The target is ImmR, a helix-turn-helix transcriptional regulator from Bacteroidota, and the sequence used may be just one domain of it. The site is a patch of helices and adjoining loops, rich in charged side chains.

Target sequence: METQALKELGRIIREKREEKGLTQIEVADKAELDRNYIGMVERGERNPSYLSLIKIAKGLNITVDQLIKP

Starting antibody Fv: VH: QVQLQESGPGLVKPSETLSLTCSVSGASSSRPIWIWIRQPAGKGLEWIGRFHYRAAPAYNPSLRSRVTMSVDTSKNQFSLKLTSVTAADTAVYYCARLEYYKSYGKSETYWGQGTLVTVSS VL: DIQMTQSPATLSASVGDRVSITCRASQSVDEYLAWYQQKPGKAPKLLIYKAKTLQSGVPSRFSGSGSGSEFTLTISSLQPDDFAIYYCQQTDSGLYTFGQGTKVEIK

All structures and binding effects here are model predictions, not experimental findings. Numbering is sequential along each chain. Binder residues are marked heavy-chain or light-chain, and unmarked residues belong to the target. Each step edits the incumbent, the best design so far.

Step 1 is light-chain p.Lys50Gln + p.Ser93Ile. The CDR-L2 lysine pairs with Glu32 and hydrogen-bonds to the Asp29 backbone, while the CDR-L3 serine grazes Lys20 and Leu22. Bearing these substitutions, the binder is predicted to bind much less strongly. No reliable pose emerges. Glutamine cannot keep the salt bridge, which may contribute.

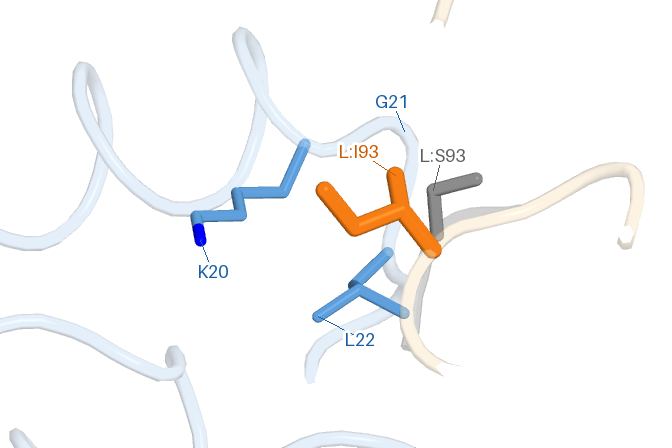
Light-chain p.Ser93Ile beside target Lys20, Gly21 and Leu22, with the old side chain gray, the new one orange and target residues blue. The close-ups each come from a single predicted structure, whose polar contacts are dashed; some don't hold up in repeat predictions, and the text doesn't count them.

Step 2 is heavy-chain p.Lys106Tyr + light-chain p.Tyr32Asp + light-chain p.Gly94Phe. The CDR-H3 lysine brushes Asp29, the CDR-L1 tyrosine rests on Lys30 and Lys58 and bonds to the latter's backbone, and the CDR-L3 glycine makes a backbone hydrogen bond with Lys20. This variant's predicted affinity sinks far below the incumbent's. Its placement is uncertain, but losing the ring and crowding the glycine's position are both possible causes.

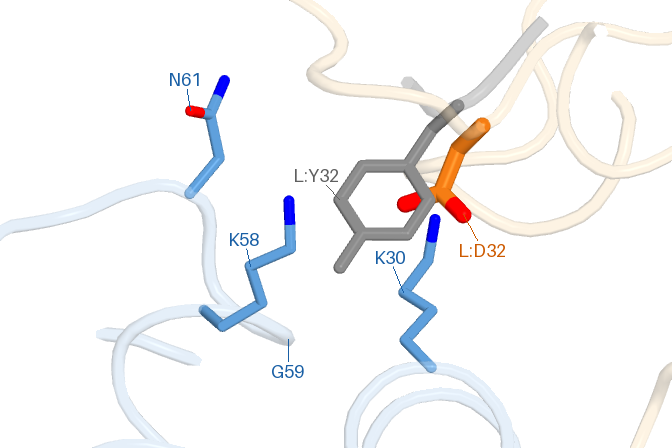
Light-chain p.Tyr32Asp, laid onto the earlier pose, near target Lys30, Lys58 and Asn61.

Step 3 is light-chain p.Tyr32Gln + p.Gly94Gln, replacing the same ring on Lys30 and Lys58 and the same glycine at Lys20. The modelled interface is less stable. Light-chain Gln94 keeps the backbone bond and adds packing on Gly21. Light-chain Gln32 bonds to Lys30 but loses Lys58, as does light-chain Glu31. A slim amide probably cannot span both lysines as a ring does.

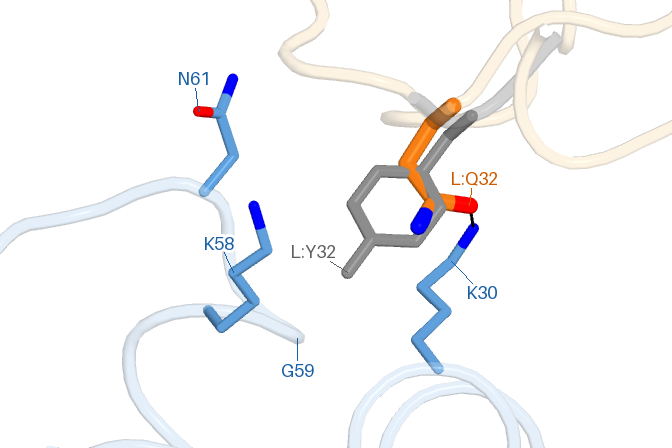
Light-chain p.Tyr32Gln near target Lys30, Lys58 and Gly59.

Step 4 is heavy-chain p.Ile33Ser + heavy-chain p.Tyr100Phe + light-chain p.Tyr32Lys. The CDR-H1 isoleucine touches Glu26, the CDR-H3 tyrosine covers Ile25, Glu26 and Asp29, and the light-chain tyrosine lies against Lys30 and Lys58. Owing to these edits, the complex is predicted to weaken sharply. The model finds no dependable arrangement. Placing a positive charge between target lysines is one plausible cost.

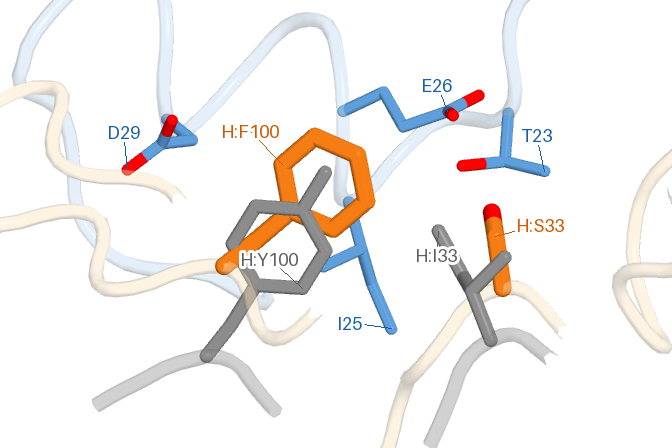
Heavy-chain p.Tyr100Phe + p.Ile33Ser, laid onto the earlier pose, near target Thr23, Ile25, Glu26 and Asp29.

Step 5 is heavy-chain p.Arg54Met + light-chain p.Ser93Glu. The CDR-H2 arginine sits near the like-charged Arg43, and the serine just reaches Lys20 and Leu22. With these substitutions, the binder is expected to bind far less strongly. No pose is trustworthy. Both edits look electrostatically sensible, and the old contacts do not explain the result.

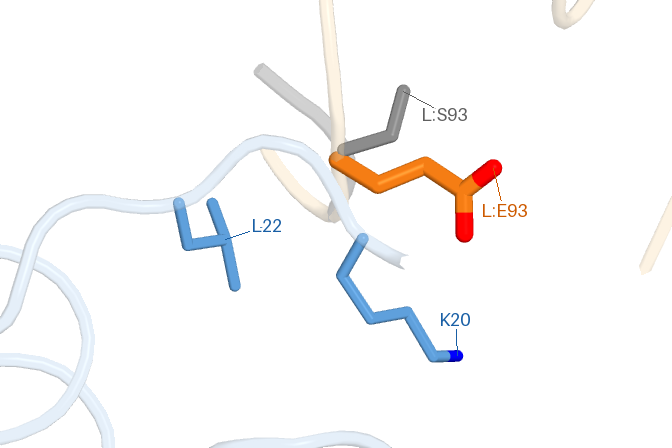
Light-chain p.Ser93Glu beside target Lys20 and Leu22.

Step 6 is light-chain p.Glu31Ser + p.Gly94Ala. The CDR-L1 glutamate forms a salt bridge with Lys58, and the glycine bonds to the Lys20 backbone. The variant's computed affinity rises far above the incumbent's, and both edits carry forward. The new serine makes no lasting contact. The alanine keeps the backbone bond and packs on Gly21, while light-chain Ser93 and light-chain Tyr96 settle against Lys20 and Leu22 respectively. A methyl group may seat the loop without crowding it, though neither edit is tested alone.

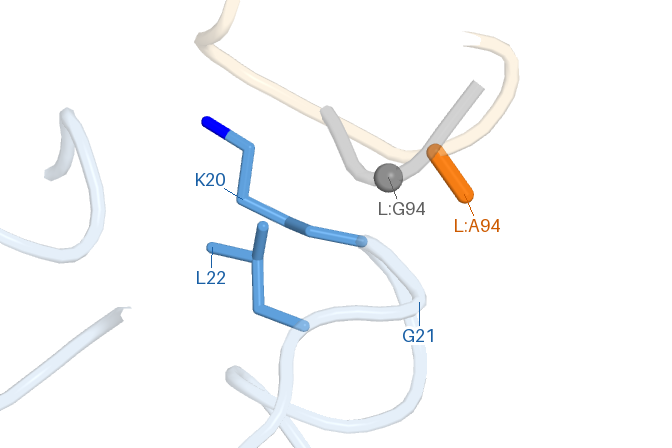
Light-chain p.Gly94Ala beside target Lys20, Gly21 and Leu22.

Step 7 is heavy-chain p.Ala55Val + p.Pro57Asn + p.Lys106Arg. The CDR-H2 alanine packs on Thr23, and the other two have no persistent contact. The interface after these edits is predicted to be less stable. Valine loses Thr23, as does heavy-chain Arg50, and the new arginine only skims Asp29. A branched side chain or the loss of proline's rigidity may unsettle CDR-H2.

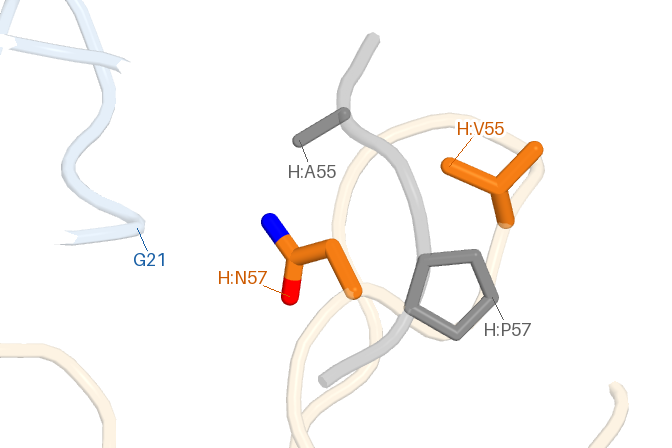
Heavy-chain p.Ala55Val + p.Pro57Asn near target Gly21, with the old binder laid onto the new pose.

Step 8 is heavy-chain p.Tyr104Ser + light-chain p.Asp92Gly. The CDR-H3 tyrosine has no regular partner, whereas the CDR-L3 aspartate pairs with Lys20 and hydrogen-bonds to Asn61. Owing to these edits, the modelled complex weakens greatly. No credible pose remains. Removing a carboxylate that links separate parts of the site is the likelier cause.

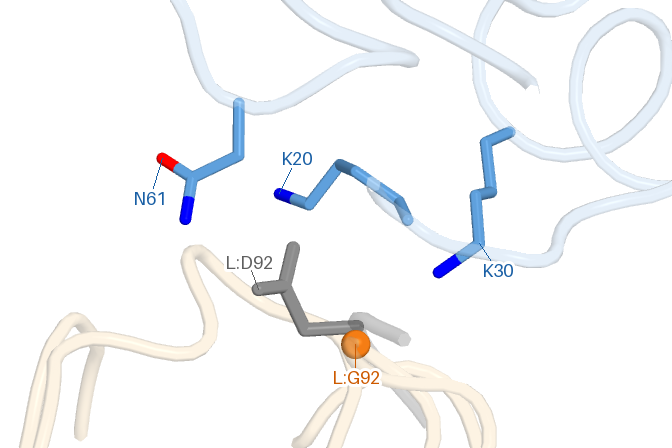
Light-chain p.Asp92Gly, laid onto the earlier pose, near target Lys20, Lys30 and Asn61.

Step 9 is heavy-chain p.Arg50Lys + p.Tyr104Arg. The CDR-H2 arginine pairs with Glu26, bonds to the Gly21 backbone and touches Thr23, while the tyrosine has no stable contact. Bearing these substitutions, the binder is predicted to bind less strongly. Lysine keeps the polar interactions but trades packing on Thr23 for Glu26, and the new arginine finds no partner. These modest changes do not clearly account for the decline.

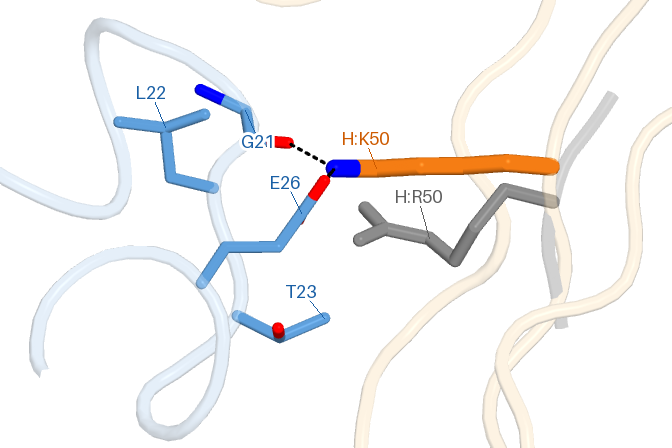
Heavy-chain p.Arg50Lys near target Gly21, Thr23 and Glu26.

Step 10 is heavy-chain p.Lys106Arg + light-chain p.Tyr32Trp. The lysine has no steady partner, and the tyrosine packs on Lys30 and bonds to the Lys58 backbone. This variant's predicted affinity rises above the incumbent's, and it takes over. Tryptophan keeps that bond and spreads across Lys30, Lys58 and Gly59. Arginine only brushes Asp29, which gains a hydrogen bond from heavy-chain Ser107 and loses one from light-chain Lys50. The broad indole, well suited to lying on lysine's aliphatic stem, is the likelier contributor.

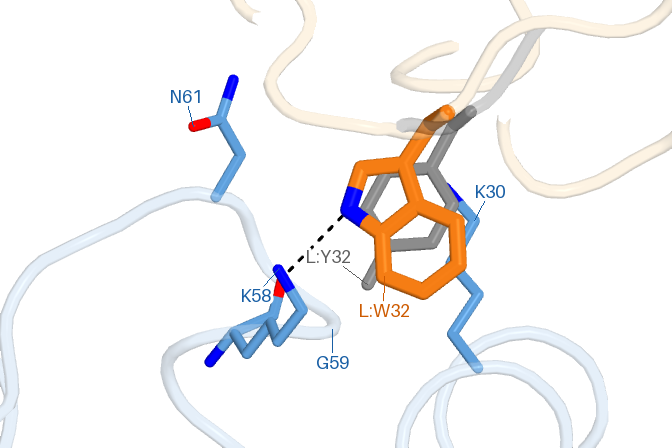
Light-chain p.Tyr32Trp near target Lys30, Lys58 and Gly59.

Step 11 is heavy-chain p.Tyr100Glu + light-chain p.Trp32Met + light-chain p.Thr91Glu. The tyrosine covers Ile25 and Asp29, the tryptophan spans Lys30, Lys58 and Gly59, and the CDR-L3 threonine's backbone bonds to Lys30. The modelled interface is far less stable. No pose can be assigned with confidence. Losing both rings and bringing a carboxylate near Asp29 could each hurt.

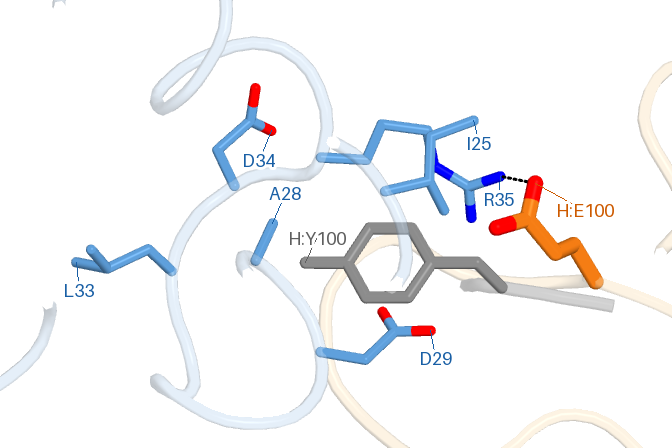
Heavy-chain p.Tyr100Glu near target Ile25, Asp29 and Arg35.

Step 12 is heavy-chain p.Ala58Tyr + heavy-chain p.Ser107Ile + light-chain p.Ser93Asp. The CDR-H2 alanine has no lasting contact, the CDR-H3 serine bonds to Asp29, and the light-chain serine touches Lys20. Owing to these edits, the complex is predicted to strengthen, and all three are kept. Tyrosine reaches Gly21, and aspartate stays against Lys20 without forming a salt bridge. Isoleucine covers Ile25, Glu26 and Asp29 and bonds to Asp29 through its backbone. The added packing plausibly outweighs heavy-chain Arg50 letting go of Gly21 and Thr23.

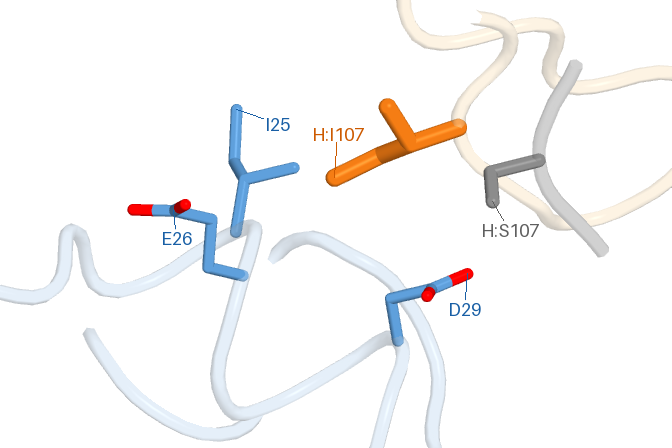
Heavy-chain p.Ser107Ile near target Ile25, Glu26 and Asp29.

Step 13 is heavy-chain p.Tyr100Phe + light-chain p.Trp32Asn. The tyrosine now touches Ile25 and Arg35, and the tryptophan still spans Lys30, Lys58 and Gly59. So substituted, the binder is expected to bind much less strongly. Phenylalanine retains only Ile25 and asparagine only Lys30. Backbone bonds from heavy-chain Ile107 to Asp29 and light-chain Asp92 to Lys30 also disappear, suggesting that the loosening spreads beyond the edited positions.

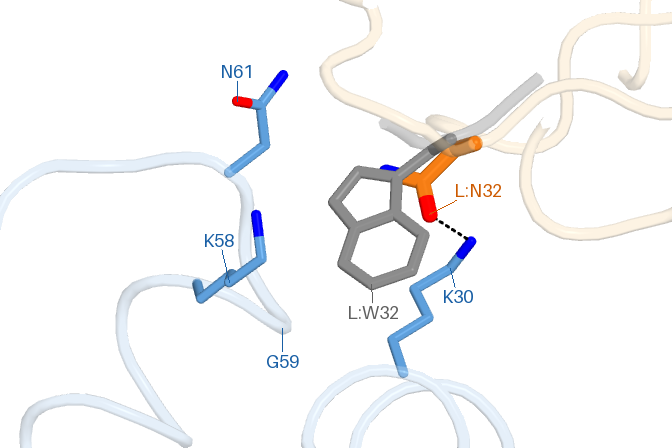
Light-chain p.Trp32Asn near target Lys30, Lys58 and Gly59.

Step 14 is heavy-chain p.Arg50Tyr + p.Tyr100Asp. The arginine pairs with Glu26, and the tyrosine packs on Ile25 and Arg35. The variant's computed affinity falls well below the incumbent's. The new tyrosine makes no sustained contact, aspartate keeps only Ile25, and heavy-chain Ile107 loses Ile25 and Asp29. Removing a positive charge and adding a negative one probably suits this acidic helix poorly.

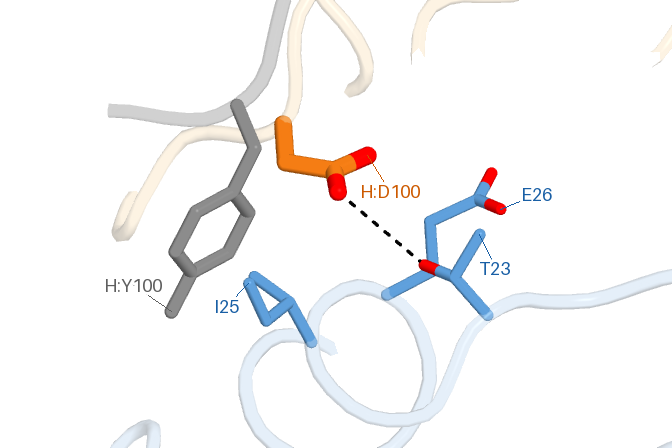
Heavy-chain p.Tyr100Asp near target Thr23, Ile25 and Glu26, with the old binder laid onto the new pose.

Step 15 is light-chain p.Trp32Asn + p.Tyr96Arg. The tryptophan lies across Lys30, Lys58 and Gly59, and the CDR-L3 tyrosine hydrogen-bonds to Glu26. The interface is predicted to be much less stable. Arginine gains a salt bridge with Glu26, but asparagine again holds only Lys30, and the same backbone bonds vanish as in step 13. That repetition implicates their shared edit, the loss of tryptophan.

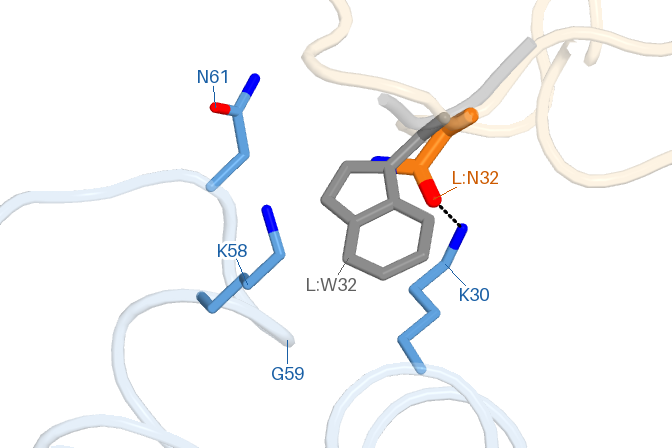
Light-chain p.Trp32Asn near target Lys30, Lys58, Gly59 and Asn61.

Step 16 is heavy-chain p.Ile107Asn + light-chain p.Asp92Phe + light-chain p.Asp93Ser. The isoleucine covers Ile25, Glu26 and Asp29, light-chain Asp92 links Lys20, Lys30 and Asn61, and light-chain Asp93 touches Lys20. Owing to these edits, the modelled complex weakens severely. The pose shifts: asparagine loses contact, phenylalanine keeps only packing on Asn61, and serine grazes Leu22. CDR-L1 also loses hydrogen bonds to Asn61 and Lys58, perhaps because the carboxylate network held it in register.

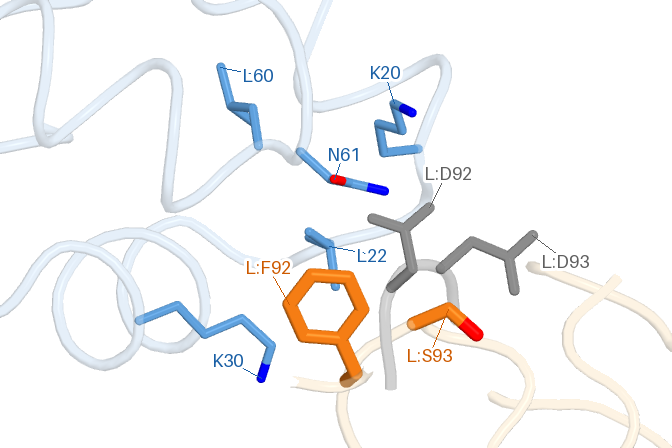
Light-chain p.Asp92Phe + p.Asp93Ser near target Lys20, Leu22, Lys30 and Asn61.

Step 17 is heavy-chain p.Arg50Tyr + p.Tyr58Gln + p.Tyr100Ser. The arginine pairs with Glu26, and the tyrosines rest on Gly21 and on Ile25 and Arg35 respectively. Bearing these substitutions, the binder is predicted to bind far less strongly. The new tyrosine hydrogen-bonds to Glu26 and joins glutamine on Thr23, but serine makes no steady contact, and heavy-chain Ile33 loses Thr23 and Glu26. The new contacts apparently cannot replace the salt bridge and lost packing.

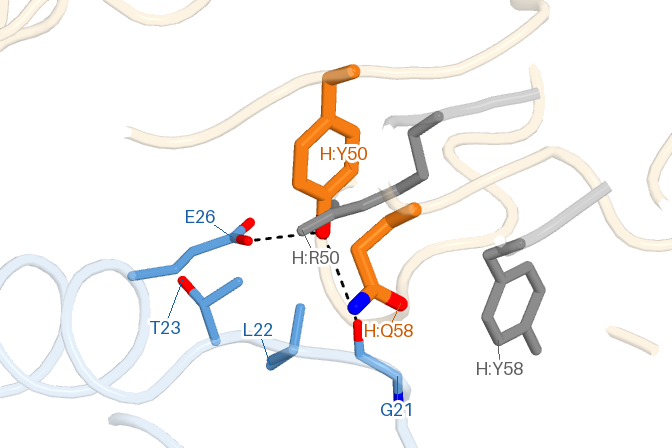
Heavy-chain p.Arg50Tyr + p.Tyr58Gln near target Gly21, Thr23 and Glu26.

The best design comes from step 12, with a confidently modelled interface and predicted binding far above the start. It carries heavy-chain p.Ala58Tyr + p.Lys106Arg + p.Ser107Ile and light-chain p.Glu31Ser + p.Tyr32Trp + p.Ser93Asp + p.Gly94Ala.

Final sequence: VH: QVQLQESGPGLVKPSETLSLTCSVSGASSSRPIWIWIRQPAGKGLEWIGRFHYRAAPYYNPSLRSRVTMSVDTSKNQFSLKLTSVTAADTAVYYCARLEYYKSYGRIETYWGQGTLVTVSS VL: DIQMTQSPATLSASVGDRVSITCRASQSVDSWLAWYQQKPGKAPKLLIYKAKTLQSGVPSRFSGSGSGSEFTLTISSLQPDDFAIYYCQQTDDALYTFGQGTKVEIK

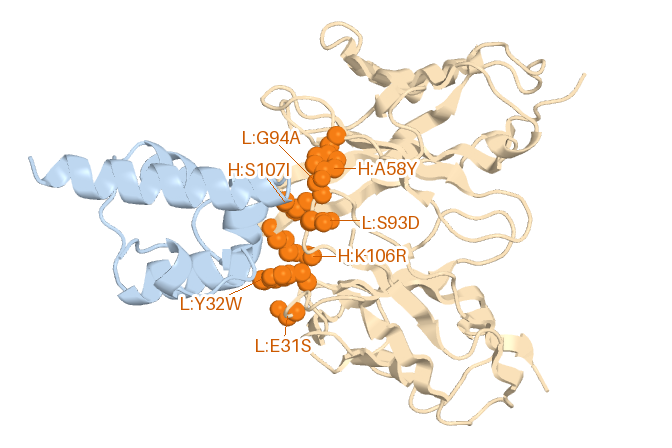
The final complex, with the target pale blue, the binder pale orange and side chains that differ from the start as orange spheres.

Every step combines edits, so preferences at single positions remain inferences. On the light chain, the predictions favor a large aromatic, preferably tryptophan, at position 32 over Lys30, Lys58 and Gly59. They also favor aspartate at 92 between Lys20 and Asn61, and a small alanine at 94 against Gly21. On the heavy chain, they favor arginine at 50 facing Glu26, tyrosines at 58 and 100 on Gly21 and Ile25 respectively, and isoleucine at 107 along Ile25, Glu26 and Asp29. They disfavor non-aromatic residues at light-chain 32, removing the carboxylate at light-chain 92, and acids at heavy-chain 100, where even phenylalanine appears only in poorer designs. Charged as this site is, the predictions favor close packing around its main salt bridges over simply adding more of them.